# Reading a minibinder interface, edit by edit

The target is a TPR-like protein from Mucorales.

Target sequence, possibly a single domain: MDPEAAYKKGVECREAGNEAFKKGDYPAALSNYYHALLHLRTVGGHHPPNDLKERSNDQLVRIYNNMAAVLAKQEKWNRVLDNATKAREIDENNLKSKFRQGQAHGRMGNVDKAKELLNEVLAKDPKDAAVKQELALIQQKDKKGQEQVKNAYWGMFDREKK

Starting binder sequence: SKNKRVLKRLKKIERILKELIKIAPEEIKDAIELLLAIIDIAEAAVDDHEKILDQTIDEALKRLNKVIKESPELREELEEVRRELEEIRER

Predicted complex (target, then binder):
Amino acid sequence: MDPEAAYKKGVECREAGNEAFKKGDYPAALSNYYHALLHLRTVGGHHPPNDLKERSNDQLVRIYNNMAAVLAKQEKWNRVLDNATKAREIDENNLKSKFRQGQAHGRMGNVDKAKELLNEVLAKDPKDAAVKQELALIQQKDKKGQEQVKNAYWGMFDREKK
Amino acid sequence: SKNKRVLKRLKKIERILKELIKIAPEEIKDAIELLLAIIDIAEAAVDDHEKILDQTIDEALKRLNKVIKESPELREELEEVRRELEEIRER
Repeated sequence: MDPEAAYKKGVECREAGNEAFKKGDYPAALSNYYHALLHLRTVGGHHPPNDLKERSNDQLVRIYNNMAAVLAKQEKWNRVLDNATKAREIDENNLKSKFRQGQAHGRMGNVDKAKELLNEVLAKDPKDAAVKQELALIQQKDKKGQEQVKNAYWGMFDREKK
Repeated sequence: SKNKRVLKRLKKIERILKELIKIAPEEIKDAIELLLAIIDIAEAAVDDHEKILDQTIDEALKRLNKVIKESPELREELEEVRRELEEIRER
């Protein structure tokens, strides 16, 4: 297939996936995104021209972020992390991808990593309500864990003063 | 099930290709990374889209055959990858 035609087909598939995502048809959204990946990850072979590579990479970041968003709706957190990580391998500074990594880590119990990532996003976008909500959820979990440690310490070092 | 066996084969292919990247010349590494990208798509599509799976296997075989011709030193391992892809295609 002509590389420009393959690129255009990949974009068409991404757009079809986006339409399905808007309708809440998550299986159809993911199916179209897989088709887009097949076209865009193989366009131009293993040595594509730089312009085509850059355009395809821009599309791939968008696709991986949207797949992560769909998978987050399905609470498939390990898959959210996989897709967000692939997006960051292309665009390390992408805030959507960094948010999804932080969200996925937090939901899987990786509190320190989640806080690190989410605070980096918040520093760049202080008004992001979704980031603040995720940080608040993590802090609520962390507070419960600290209370359990404090209770264990209190029982171990309990010294009554008369 | 049939899909679990396909996934097992894809994971085996992935493992072989990841080991080959560690020892391959730079010009072969890029080709192997492209194969890994195709296998990654195939793994994701196994349960969702049989047509996408078939398309990715055919693409992988086409590109693999070129790599085998270009890399006689990796031939034995790449031939095993080809055998696994053929088994998936003939499922």

All structures and outcomes here are computed predictions, not laboratory measurements.

## Ala37Lys

What happens if a small alanine on the binder's second helix becomes lysine? The modelled interaction gets much weaker, and the starting design remains the incumbent. Binder Ala37 rests against target Arg41, whereas the lysine variant cannot be placed reliably on the target. A long, positive side chain probably both crowds and repels that arginine.

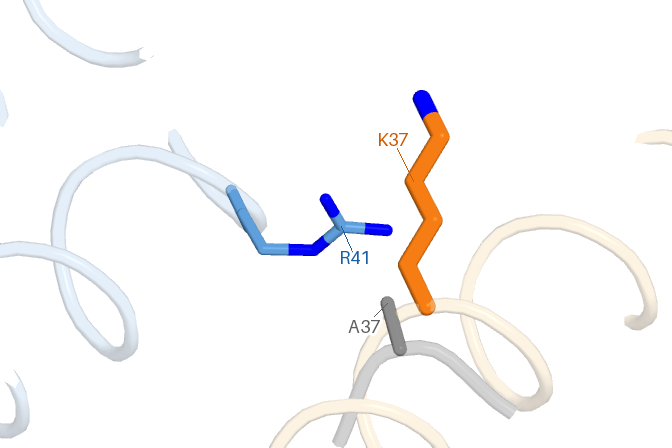
Ala37Lys beside target Arg41, with the old side chain in gray, the new one in orange and the target in blue. Only one of the repeated predictions is pictured each time, with dashes for its possible hydrogen bonds; the text counts only contacts that most of the models share.

## Asp40Tyr

Can tyrosine stand in for binder Asp40, one turn along? The calculation strongly disfavors it, and the edit is dropped. The aspartate forms salt bridges with target Arg41 and Lys86. Tyrosine has no negative charge to offer them, which may be why this variant finds no dependable binding position.

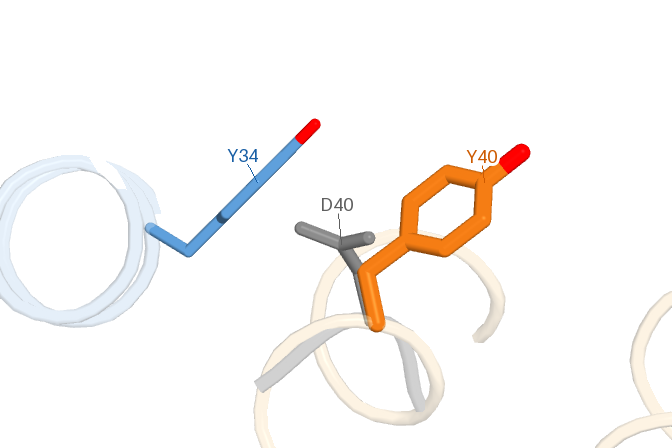
Asp40Tyr with target Tyr34, the old binder overlaid on the new pose.

## Ile41Arg

How does arginine fare in place of binder Ile41? This variant is predicted to bind far worse, so isoleucine stays. Ile41 lies against target Leu37 and Leu38, and with arginine no convincing complex emerges. The likely trouble is that a charged group must give up water to sit among leucines, which offer no hydrogen bonds in return.

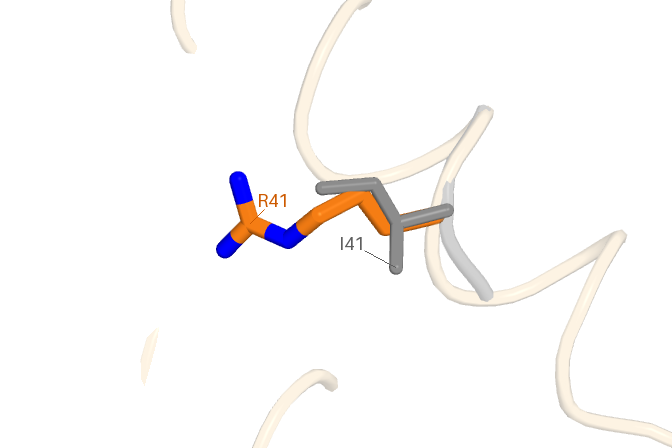
Ile41Arg, the old binder overlaid on the new pose, with no target residue near enough to draw.

## Ala44Arg

And if arginine replaces binder Ala44? The modelled interaction gets stronger, making this variant the incumbent. Alanine touches only target Tyr34. Arginine lies against both Tyr34 and Lys86, makes backbone hydrogen bonds with target Tyr34 and Arg79, and hydrogen-bonds to target Asn83. Elsewhere, binder Asp48 gains a salt bridge with target Arg79, and binder Asp30 a hydrogen bond to target His47. The added reach seems to outweigh the cost of bringing a positive charge near Lys86.

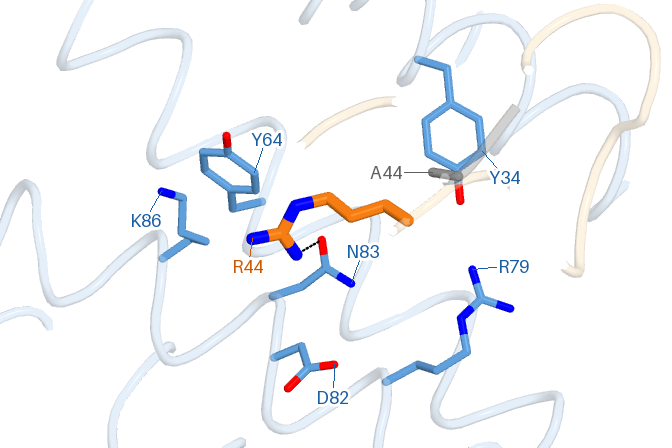
Ala44Arg among target Tyr34, Tyr64, Arg79, Asp82, Asn83 and Lys86.

## Asp48Val

What does valine do in place of binder Asp48, at the end of the second helix? It is disfavored by the calculation and is not kept. Aspartate touches and hydrogen-bonds to target Tyr34 while pairing with the charges of target Lys76 and Arg79. Valine's side chain can make none of those polar interactions, a plausible reason why the binder's placement becomes uncertain.

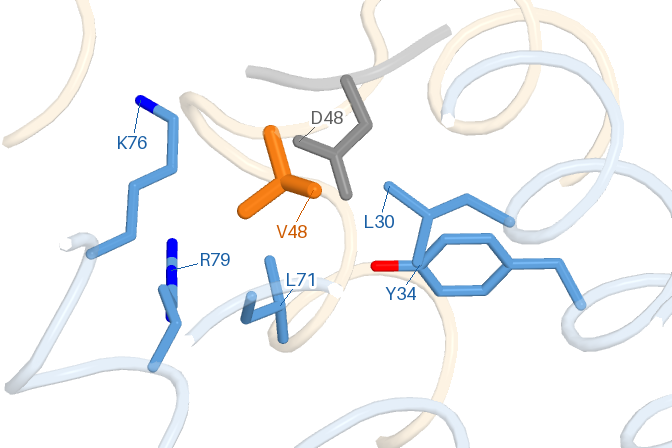
Asp48Val with target Leu30, Tyr34, Leu71, Lys76 and Arg79.

## Leu34Lys and Gln55Glu

Suppose binder Leu34 becomes lysine while Gln55, on the third helix, becomes glutamate: what follows? The pair is predicted to bind better, and both edits enter the incumbent. Leucine touches target Thr42, Gly45 and His46, of which lysine keeps only Thr42. Glutamate retains glutamine's hydrogen bond to target His35, and binder Asp30 loses its bond to target His47. These contacts do not explain the gain, and neither edit can be credited alone.

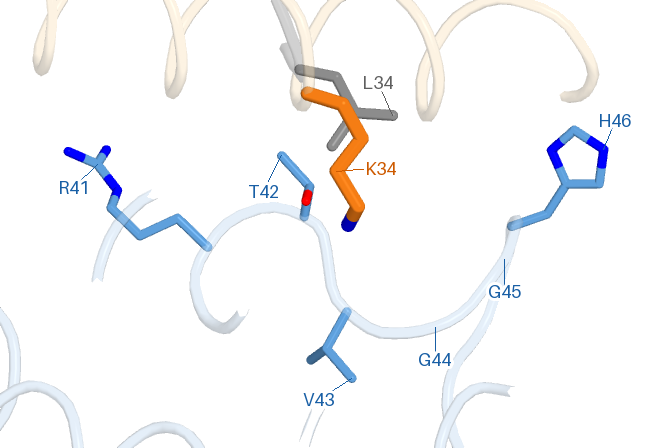
Leu34Lys beside the target stretch from Arg41 to His46.

## Lys34Gly and Asp40Glu

What comes of trimming binder Lys34 to glycine and lengthening Asp40 to glutamate? The modelled interaction weakens, and the incumbent stands. Lysine rests on target Thr42, while glycine only grazes Thr42 and His46. Glutamate keeps the salt bridge to target Arg41, but loses aspartate's close fit against it and the bridge to target Lys86. Glycine also tends to destabilize helices, so either edit could be responsible.

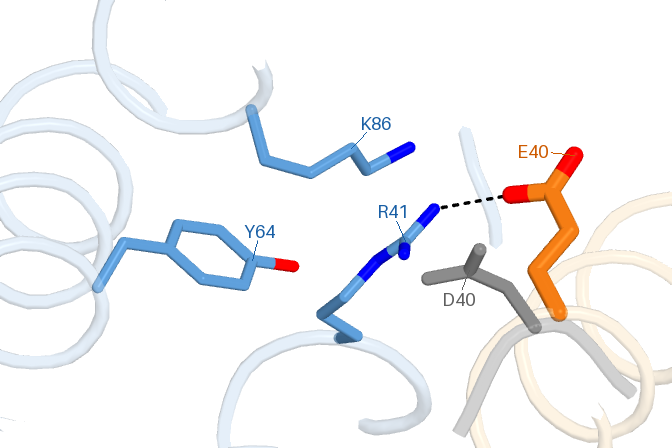
Asp40Glu with target Arg41, Tyr64 and Lys86.

## Lys34Tyr

Would tyrosine suit the place of binder Lys34? The calculation disfavors it, so lysine remains. Both side chains touch target Thr42, but in the tyrosine variant binder Ile38 and Arg63 lose their own contacts with that threonine. The ring may hold its neighbors away, a reminder to look beyond the edited residue.

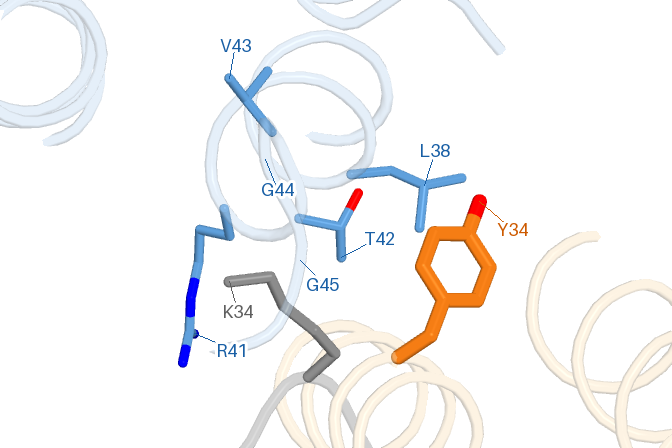
Lys34Tyr near target Leu38 and the stretch from Arg41 to Gly45.

## Ala37Leu

How does leucine compare with binder Ala37? Predicted binding is worse, and alanine is retained. Leucine still touches target Arg41, but binder Asp40 no longer nestles against that arginine, and a new backbone hydrogen bond between binder Arg44 and target Arg79 does not make up the difference. Since both lysine and leucine lose to alanine, space here appears to be tight regardless of charge.

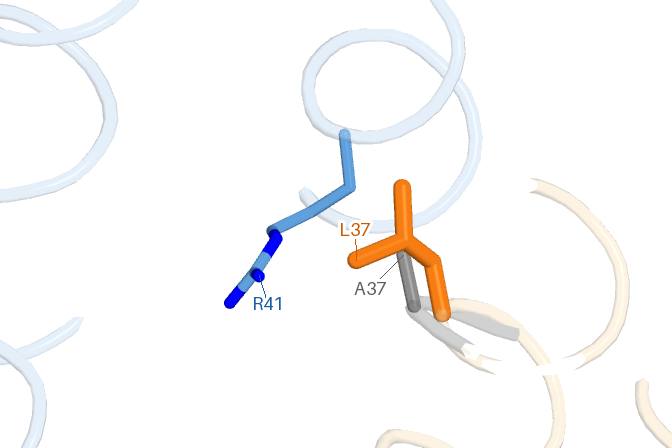
Ala37Leu against target Arg41.

## Asp40Tyr on the current incumbent

Does Asp40Tyr behave differently now that the binder carries Lys34, Arg44 and Glu55? The modelled interaction again gets weaker, though by a smaller margin, and Asp40 stays. This time the complex can be modelled, but tyrosine makes no lasting contact with the target. Losing the salt bridges to target Arg41 and Lys86 is the likely cost in both backgrounds.

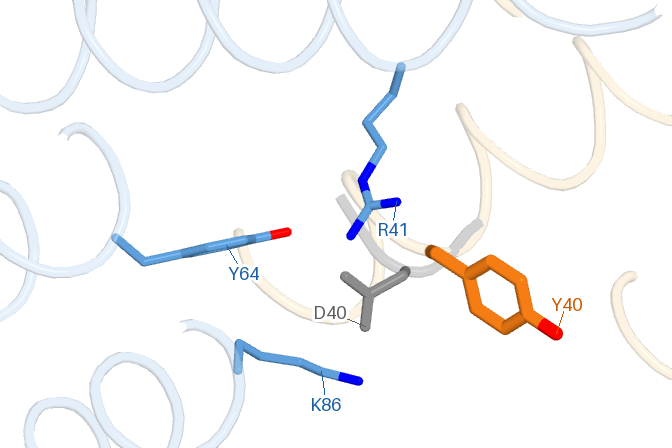
Asp40Tyr with target Arg41, Tyr64 and Lys86.

## Ile32Leu

What if binder Ile32 is swapped for its isomer, leucine? Predicted binding is about the same, and the incumbent keeps isoleucine. Although the position is on the second helix, neither side chain engages the target consistently. A new contact between binder Glu26 and target His46 brings no evident benefit.

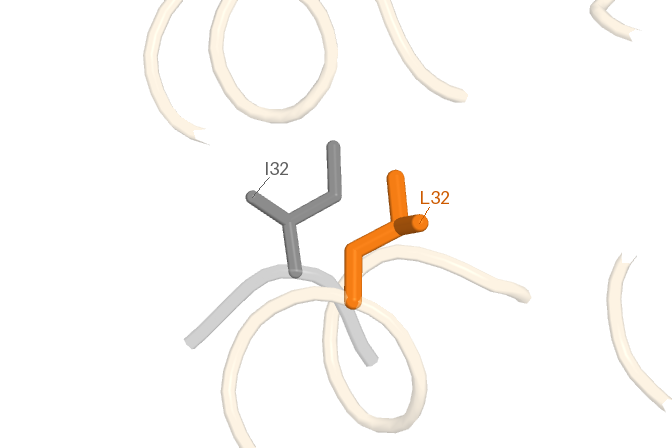
Ile32Leu, with no target residue close enough to show.

## Ile52Leu

Does the same swap matter at binder Ile52, on the third helix? The calculation has no clear preference, so the edit is not carried forward. Both side chains lie against target Tyr34 and His35. This patch seems to accept either branching pattern in a hydrophobic residue of this size.

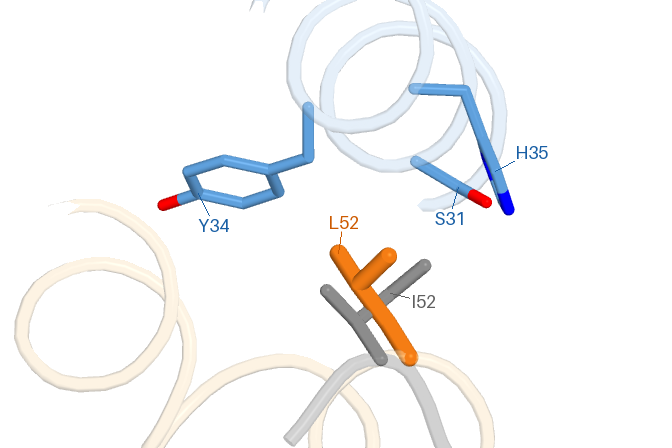
Ile52Leu beside target Ser31, Tyr34 and His35.

## Arg44Trp and Asp48Lys

What results when binder Arg44 becomes tryptophan and Asp48 becomes lysine? The variant is predicted to bind far worse, and neither edit is kept. In the incumbent, both residues engage target Tyr34, and Asp48 pairs with target Arg79. The variant has no trustworthy docked arrangement. Reversing the charge beside Arg79 plausibly turns attraction into repulsion, but this pair alone cannot separate that effect from the tryptophan's.

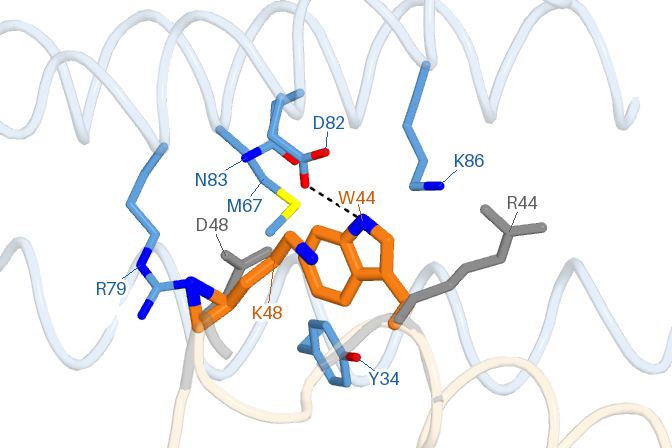
Arg44Trp and Asp48Lys with target Tyr34, Met67, Arg79, Asp82, Asn83 and Lys86, the old binder overlaid on the new pose.

## Arg44Trp

What, then, does Arg44Trp do by itself? It weakens the modelled interaction, less severely than the pair, and the incumbent holds. Tryptophan keeps contact with target Tyr34 and Lys86, reaches target Leu37 and Tyr64, and removes a positive charge near target Arg41 and Lys86. Yet the backbone hydrogen bond to Tyr34 disappears, as does binder Ala45's contact with that ring. The rigid indole may be too bulky to let the helix settle. The comparison also suggests that Asp48Lys adds a penalty of its own.

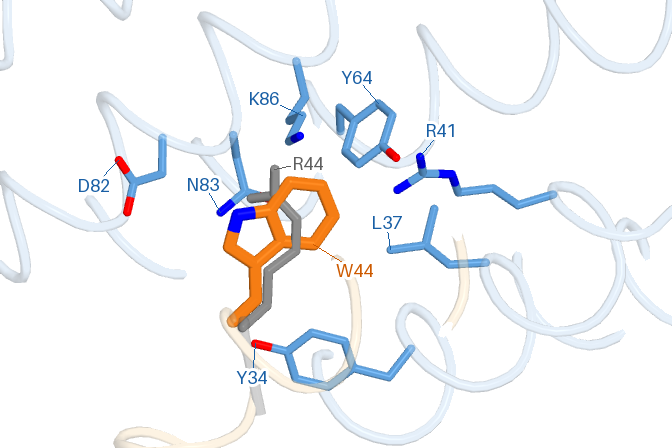
Arg44Trp among target Tyr34, Leu37, Arg41, Tyr64, Asp82, Asn83 and Lys86.

## Asp40Glu and Ile52Leu

How do the binder edits Asp40Glu and Ile52Leu fare together? The calculation disfavors the combination, and both are set aside. Leucine preserves the contacts with target Tyr34 and His35. Glutamate forms salt bridges with target Arg41 and Lys86, but no longer lies snugly against Arg41. Binder Ala45 also loses touch with Tyr34, while hydrogen bonds appear from binder Glu26 and His49 to target His46 and Ser31, respectively. Because Ile52Leu alone is neutral, glutamate's extra length is the likelier cause.

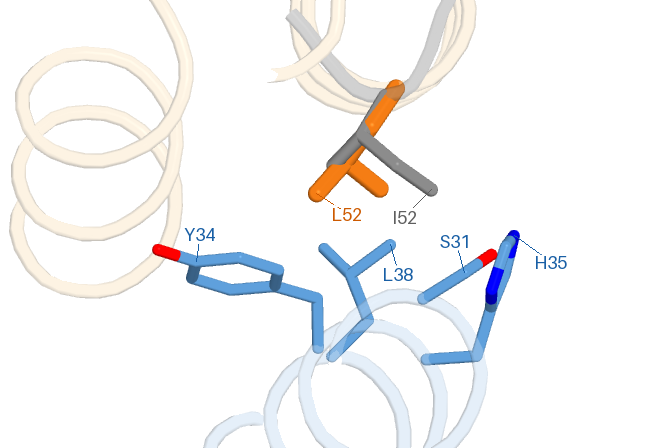
Ile52Leu with target Ser31, Tyr34, His35 and Leu38.

## Arg44Met

What about methionine in place of binder Arg44? The modelled interaction gets much stronger, and this variant becomes the incumbent. Like tryptophan, methionine touches target Tyr34, Leu37, Tyr64 and Lys86 without putting a positive charge near target Arg41 and Lys86. Unlike tryptophan, it keeps the backbone hydrogen bond to Tyr34 and adds one to target Arg79, while binder Ala45 gains its own to Tyr34. A flexible, uncharged chain apparently fills this site while letting the helix sit close.

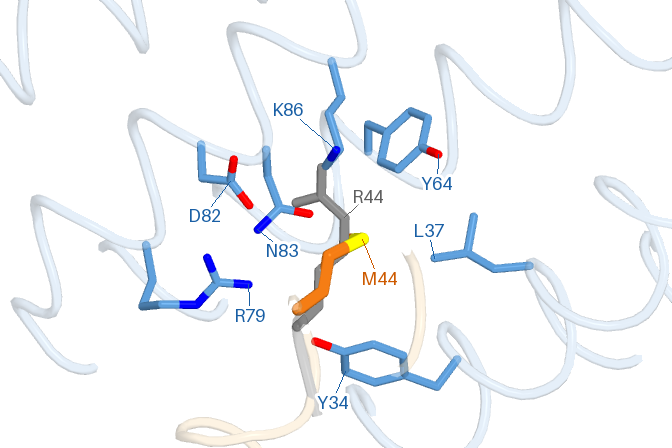
Arg44Met among target Tyr34, Leu37, Tyr64, Arg79, Asp82, Asn83 and Lys86.

## What this target wants from a binder

The best design carries Leu34Lys, Ala44Met and Gln55Glu, and is predicted to bind far better than the start.

Its sequence: SKNKRVLKRLKKIERILKELIKIAPEEIKDAIEKLLAIIDIAEMAVDDHEKILDETIDEALKRLNKVIKESPELREELEEVRRELEEIRER

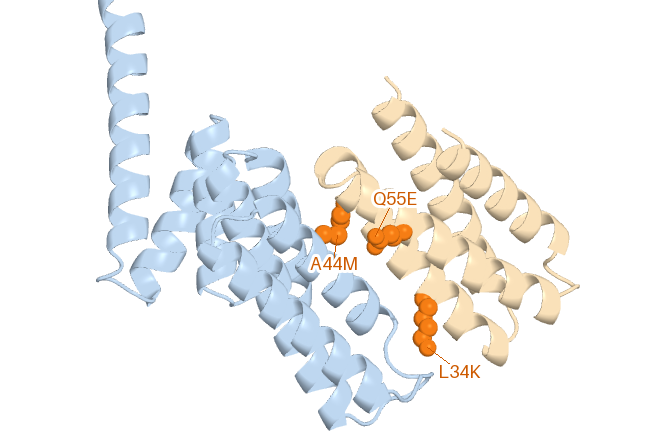
The whole complex, with the target in pale blue, the binder in pale orange and the side chains that differ from the start as orange spheres.

The predictions favor a hydrophobic center on the binder's second helix. Binder Ile41 covers target Leu37 and Leu38, while position 44 does best with a long, flexible, uncharged side chain against target Tyr34, Leu37 and Tyr64. Methionine outranks arginine there, and arginine outranks both alanine and tryptophan.

On either side, they favor acidic residues facing the target's positive charges: binder Asp40 for target Arg41 and Lys86, apparently in preference to glutamate, and binder Asp48 for target Arg79. Binder position 37 does best kept small. Farther out, binder Lys34 by target Thr42 and binder Glu55 by target His35 are favored as a pair, and binder position 52 accepts isoleucine or leucine.

The calculations argue against bulk at binder position 37, arginine at 41, aromatic rings at 34, 40 or 44, and giving up the negative charge at 40 or 48.